# Minibinder rounds against cobalt-precorrin-4 C11-methyltransferase CbiF

Target sequence, cobalt-precorrin-4 C11-methyltransferase CbiF: MMGKVHFIGAGPGDPELLTIKGKRLLEEADVIIYAGSLVNPQLLEAAKPGCSIYDSAGMTLEQVIETMREAAGGGMSIARLHTGDPSIYGAIREQIDELDRLGIECEVVPGVSSFTASAAALKKEFTLPDISQTVICTRLEGRTPVPESESLESLASHRASMAIFLSVHMIDEVARRLIPHYGESAPVAIVQKASWSDQKIVTGTLSNIAKKAREAGIEKTAQILVGEFLGDEYSRSKLYDPDFSHGYRGGNEK

Starting binder sequence, 86 residues: MKLTKKERRRRRRERQRRKKGLQAIAFPLIKMDLALRKRLRRLGGRDGAERARIRKMIAALQKMINGIFEMIDEIDEEDEEDERQQ

Every structure, contact and outcome on this page is computed, and no laboratory measurement stands behind any of them.

## Round 1: aspartate 33 to proline

The parent sequence here is the starting design. Replacing aspartate 33 with proline is predicted to weaken binding severely, so the parent stays as it is. Asp33 sits in the binder's first helix and hydrogen-bonds to the target's Ser52 and Tyr54. With proline, the model offers no trustworthy placement for the residue, so its new contacts cannot be read. Proline cannot make the hydrogen bonds of an aspartate side chain, and it tends to disrupt a helix; either could contribute to the drop.

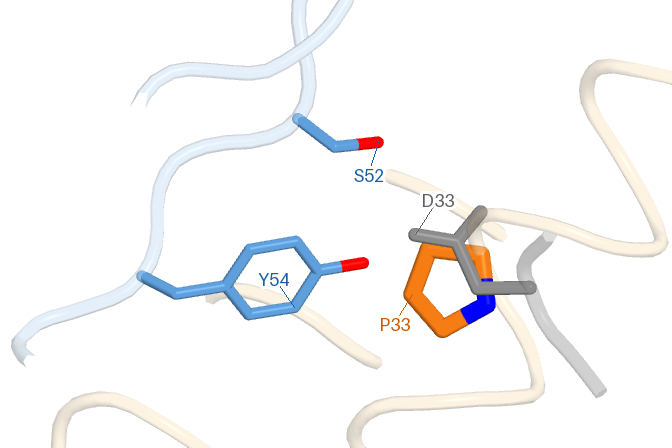
Close-up of aspartate 33 to proline near the target's Ser52 and Tyr54, with the old side chain gray, the new one orange and the target's residues blue. Here and below, any dashes link polar atoms that lie close in one sampled model; the text follows the consensus of the predictions, so the two can differ.

## Round 2: phenylalanine 69 to glutamate

With glutamate in place of phenylalanine 69, the design scores below the parent sequence, and the change is dropped. Phe69 belongs to the binder's second helix, where its ring rests against Tyr54, Asp55, Gly58 and Met59 of the target. The glutamate has no reliable modelled position. A likely reason for the loss is that a charged side chain replaces a greasy aromatic one in a largely nonpolar contact, with the target's own acidic Asp55 close by.

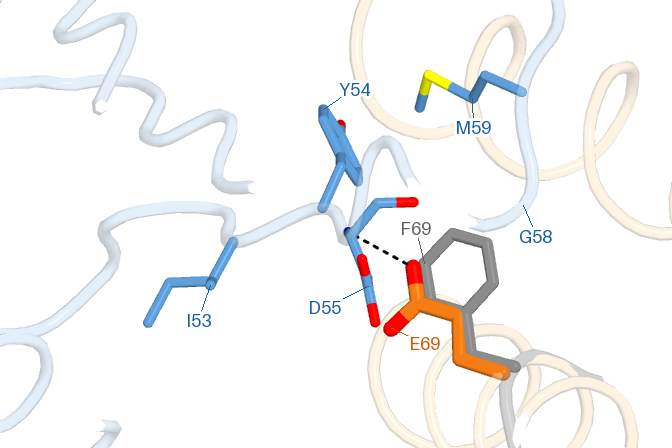
Close-up of phenylalanine 69 to glutamate, with the target's Ile53, Tyr54, Asp55, Gly58 and Met59.

## Round 3: lysine 31 to proline

This substitution is expected to reduce affinity by a wide margin, and the parent sequence is kept. Lys31, in the first helix, has only marginal contact with the target's Glu66 and Glu70, so there is little direct interaction to lose. The proline cannot be placed with confidence. The damage probably comes through the helix itself, since proline fits poorly inside one, and neighbors on the same helix do touch the target.

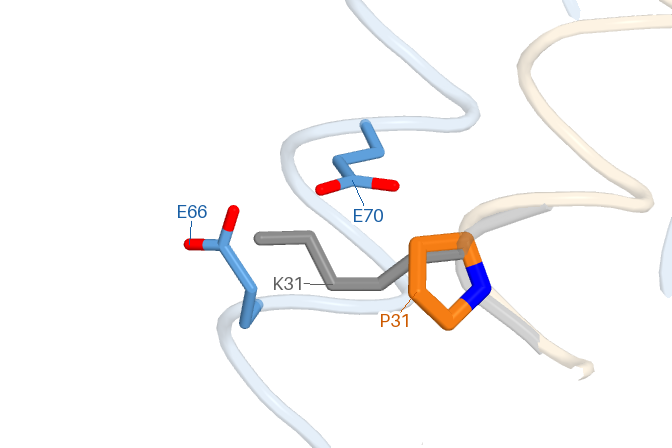
Close-up of lysine 31 to proline, with the target's Glu66 and Glu70.

## Round 4: aspartate 73 to histidine

Histidine at position 73 is predicted to bind more tightly than the parent's aspartate, and it becomes part of the new parent sequence. In the second helix, Asp73 lies close to the target's Asp55, one negative charge near another. His73 settles into no lasting contact with the target. The gain therefore seems to come from what is removed, a repulsion between like charges, rather than from a new interaction.

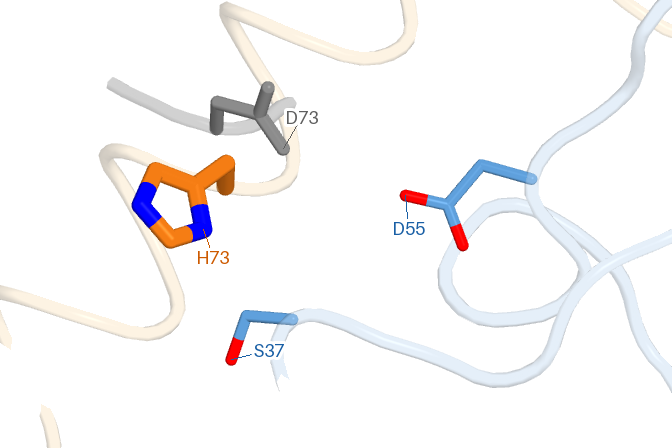
Close-up of aspartate 73 to histidine, with the target's Ser37 and Asp55.

## Round 5: aspartate 33 to glutamine

Position 33 comes up again, this time with glutamine, and predicted affinity is essentially unchanged; the parent sequence keeps its aspartate. Gln33 preserves the hydrogen bonds to the target's Ser52 and Tyr54 and also lies against Tyr54. Around it, the binder's Leu34 loses contact with Ala71 and Arg37 with Ser52, while Gln62 exchanges a hydrogen bond to Ser52 for one to the backbone of Ile53. The result suggests that a polar side chain able to hydrogen-bond matters more here than a negative charge.

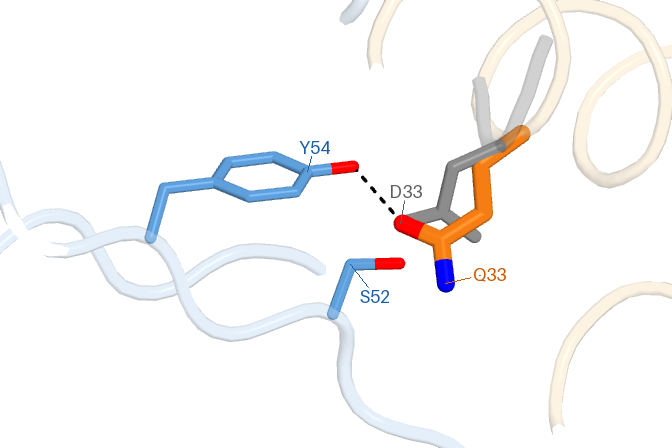
Close-up of aspartate 33 to glutamine, with the target's Ser52 and Tyr54.

## Round 6: glutamate 77 to lysine

Reversing the charge at position 77 leaves the prediction about level with the parent sequence, which is retained. Glu77 is in the second helix and makes no lasting contact with the target, and neither does Lys77. With no interaction on either side of the swap, a flat result is unsurprising.

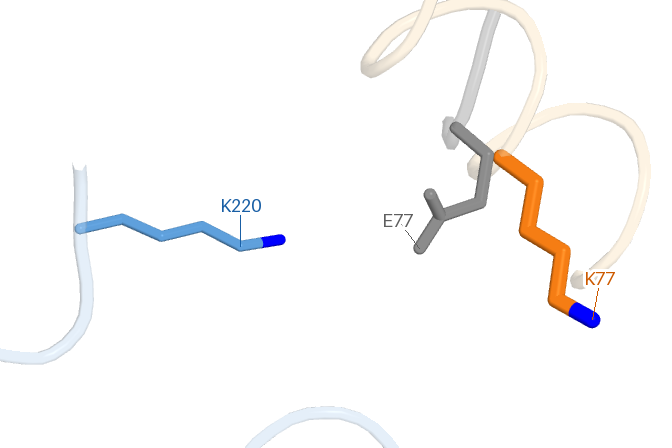
Close-up of glutamate 77 to lysine, with the target's Lys220.

## Round 7: phenylalanine 69 to leucine

Leucine at position 69 is predicted to bind more weakly than phenylalanine, so the parent sequence stands. Leu69 still touches the target's Asp55 and Gly58 but no longer reaches Tyr54. Elsewhere, Leu34 gives up Ala71 and Gln62 its hydrogen bond to Ser52, while the binder's Glu83 gains a salt bridge with the target's Arg143. Because leucine is also hydrophobic, greasiness alone does not appear to be enough; the larger, flat ring probably covers this surface better.

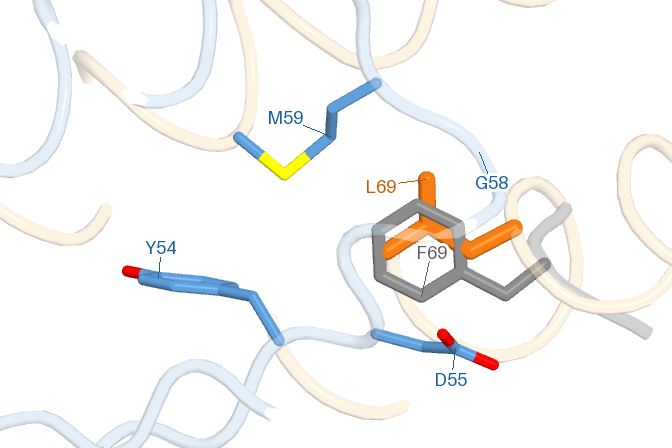
Close-up of phenylalanine 69 to leucine, with the target's Tyr54, Asp55, Gly58 and Met59.

## Round 8: isoleucine 30 to leucine

This swap between two hydrophobic residues of equal size scores far below the parent sequence and is not kept. Ile30 is in the first helix, set against the target's Tyr54 and Met59. Leu30 has no dependable modelled position, so the contacts do not explain why so mild a change costs so much. One possibility is that the site is sensitive to side-chain shape, as the two residues branch at different points.

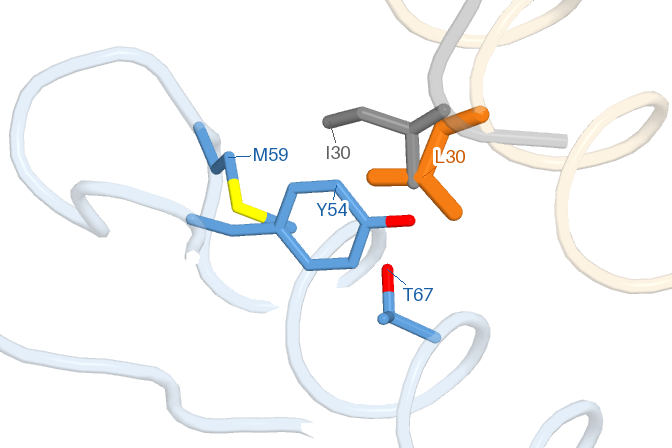
Close-up of isoleucine 30 to leucine, with the target's Tyr54, Met59 and Thr67.

## Round 9: lysine 38 to arginine

Arginine at position 38 neither raises nor lowers predicted affinity appreciably, and the parent sequence keeps lysine. In the parent, this first-helix residue lies against the target's Gly74. Arg38 keeps that contact and adds hydrogen bonds to the backbone of Glu70 and Gly73, while Leu34 picks up Tyr54. The extra contacts bring no visible benefit. Both side chains are long and positively charged, which may be what this acidic edge of the target asks for.

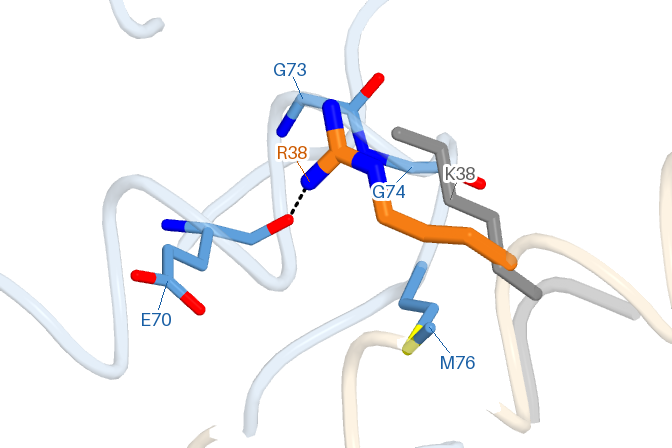
Close-up of lysine 38 to arginine, with the target's Glu70, Gly73, Gly74 and Met76.

## Round 10: arginine 84 to histidine

The histidine version comes out roughly equal to the parent sequence, and arginine 84 remains. Near the end of the second helix, Arg84 lies close to the target's Lys220, a pairing of like charges. His84 instead contacts Glu219 and hydrogen-bonds to it, but the binder's Gln62 loses its hydrogen bond to Ser52. The local improvement and the loss elsewhere may offset each other, although the prediction cannot separate them.

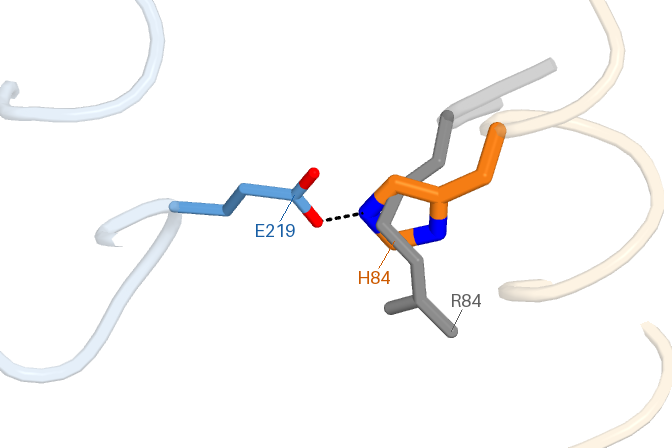
Close-up of arginine 84 to histidine, with the target's Glu219.

## Round 11: glutamine 23 to serine

Shortening this side chain makes no real difference to predicted affinity, and the parent sequence is unchanged. Gln23, early in the first helix, rests on the target's Gly58, and Ser23 does the same. Other contacts shift: Lys31 forms a salt bridge with Glu66 and Leu34 gains Tyr54 and Glu70, while Ile30 loses Met59, Arg37 loses Ser52 and Ile72 loses Gly58. Position 23 seems to need little more than a small polar residue.

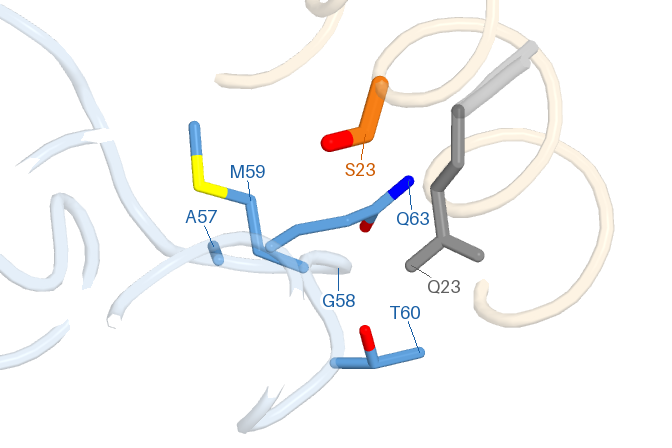
Close-up of glutamine 23 to serine, with the target's Ala57, Gly58, Met59, Thr60 and Gln63.

## Round 12: isoleucine 65 to methionine

Methionine at position 65 is predicted to perform about as well as isoleucine, so nothing is carried forward. The residue is in the second helix and lies against the target's Tyr54 in both versions. Lys31 gains a salt bridge with Glu66, and Asp33 and Leu34 both gain contact with Tyr54, whereas Gln62 loses Ser52 and Ile72 loses Gly58. Either hydrophobic side chain seems able to cover this part of the tyrosine.

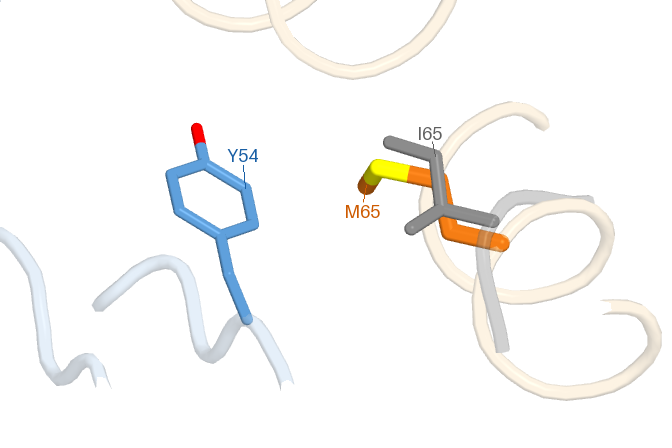
Close-up of isoleucine 65 to methionine, with the target's Tyr54.

## Round 13: lysine 19 to leucine

Trading this charge for a hydrophobic side chain has no clear effect on predicted affinity, and lysine 19 stays in the parent sequence. At the beginning of the interface on the first helix, Lys19 only grazes the target's Ala57. Leu19 does no more than that, which fits the flat outcome.

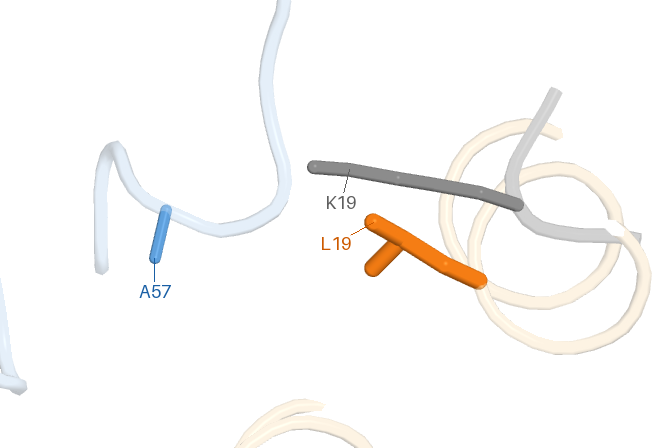
Close-up of lysine 19 to leucine, with the target's Ala57.

## Round 14: phenylalanine 27 to proline

Proline at position 27 is predicted to bind far more weakly, and the parent sequence keeps its phenylalanine. Phe27, in the first helix, covers the target's Gln63 and Glu66; Pro27 retains only Gln63. Leu34 loses Thr67 while gaining Tyr54, Arg37 loses Met76, and Gln62 loses its hydrogen bond to Ser52. The loss of the large ring and the strain proline puts on a helix could both contribute, and this substitution cannot tell them apart.

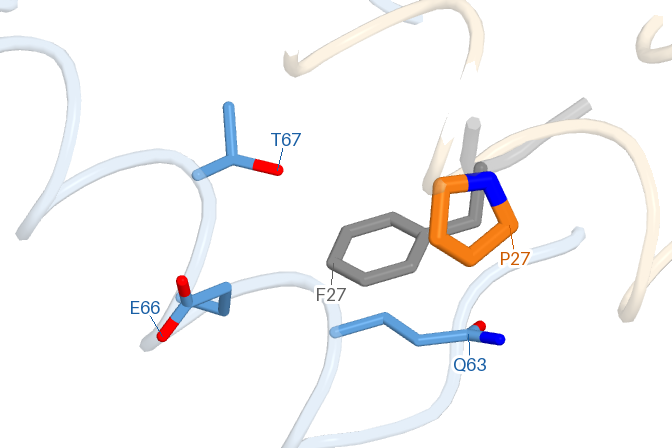
Close-up of phenylalanine 27 to proline, with the target's Gln63, Glu66 and Thr67.

## Round 15: arginine 17 to glycine

Removing the whole side chain at position 17 leaves predicted affinity where it was, and the parent sequence goes on unaltered. Arg17 is near the start of the first helix and has no lasting contact with the target, so glycine gives up nothing at the interface.

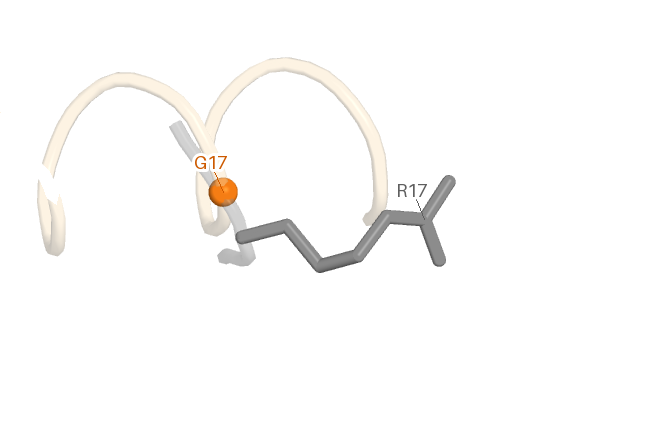
Close-up of arginine 17 to glycine, where no target residue is close enough to be drawn.

## Round 16: arginine 41 to alanine

Alanine at position 41 scores about the same as arginine, and the parent sequence is kept. On paper much is lost: Arg41 forms a salt bridge with the target's Asp30, hydrogen-bonds to the backbone of Gly74 and Gly75, and lies against Met76. Ala41 has no lasting contact at all. The contacts do not account for this tolerance; perhaps the cost of stripping water from a charged side chain cancels much of what it earns.

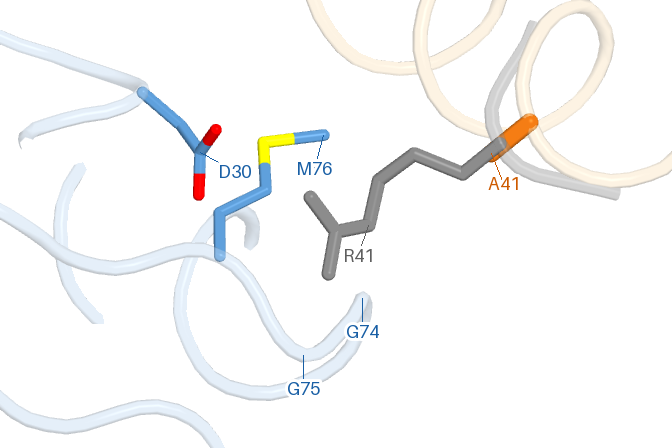
Close-up of arginine 41 to alanine, with the target's Asp30, Gly74, Gly75 and Met76.

## Round 17: aspartate 33 to tyrosine

A third replacement at position 33, tyrosine, is expected to reduce affinity drastically, and aspartate is retained. The hydrogen bonds from Asp33 to the target's Ser52 and Tyr54 are the contacts at stake, and Tyr33 has no placement that can be trusted. Tyrosine can hydrogen-bond too, so its bulk is the likelier problem in a spot that accepts the much smaller glutamine.

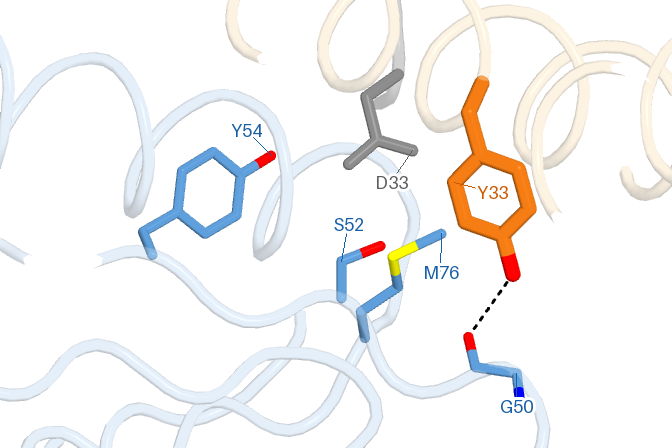
Close-up of aspartate 33 to tyrosine, with the target's Gly50, Ser52, Tyr54 and Met76.

## Round 18: arginine 37 to methionine

Methionine at position 37 raises predicted affinity, and the substitution joins the parent sequence. Arg37, in the first helix, hydrogen-bonds to the backbone of the target's Asp30 and Gly50 and lies against Ser52 and Met76. Met37 gives up the hydrogen bonds but rests on Asp30, Ser52 and Met76. Nearby, Lys38 gains contact with Met76, and Leu34 trades Ala71 for Tyr54. An uncharged, flexible side chain probably suits the neighborhood of Met76 better than a charged one.

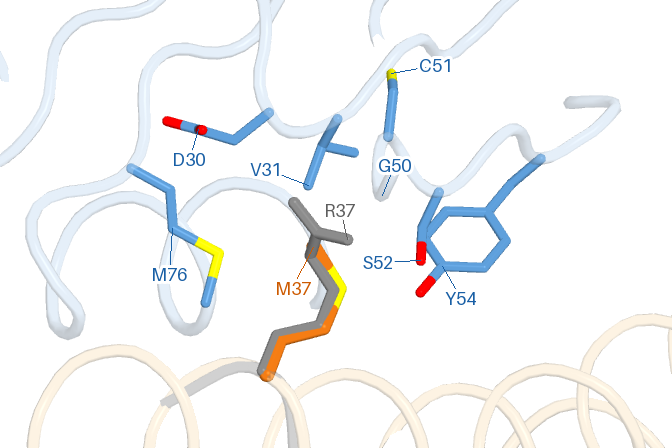
Close-up of arginine 37 to methionine, with the target's Asp30, Val31, Gly50, Cys51, Ser52, Tyr54 and Met76.

## The resulting design

The best design overall carries two substitutions, aspartate 73 to histidine and arginine 37 to methionine, and is predicted to bind far more tightly than the starting design.

Final binder sequence: MKLTKKERRRRRRERQRRKKGLQAIAFPLIKMDLALMKRLRRLGGRDGAERARIRKMIAALQKMINGIFEMIHEIDEEDEEDERQQ

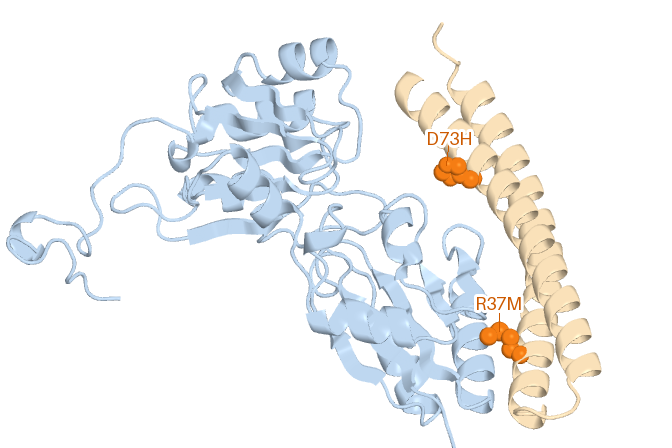
The whole final complex, with the target pale blue, the binder pale orange and the side chains that differ from the start shown as orange spheres.

## What this target wants from a binder

The predictions favor two helices laid across the target's Tyr54, with hydrophobic side chains around it and polar ones at chosen points. At position 69, a large aromatic residue is favored over both leucine and glutamate. Position 30 favors isoleucine, and even leucine is costly there, for reasons the contacts leave open. Phe27 covers Gln63 and Glu66, but only proline has been tried in its place, so the need for an aromatic ring is unproven.

Position 33 calls for a modest polar side chain that hydrogen-bonds to Ser52 and Tyr54: aspartate and glutamine score alike, while proline and tyrosine fare very badly. Position 37, beside Met76, favors methionine over arginine. Position 38 accepts either lysine or arginine near Glu70, though no uncharged residue has been tested. Position 65 accepts isoleucine or methionine against Tyr54.

Some positions ask for little. Serine serves as well as glutamine at 23, and changes at 17, 19, 77 and 84 barely register. Arg41 makes many modelled contacts yet can become alanine without a clear penalty, a reminder that a long list of contacts does not prove a residue important.

Two things are best avoided. One is negative charge facing Asp55: removing it at position 73 helps, and adding it at position 69 hurts, though that change also removes an aromatic ring. The other is proline within the first helix, where all three attempts, at 27, 31 and 33, are predicted to be severely damaging.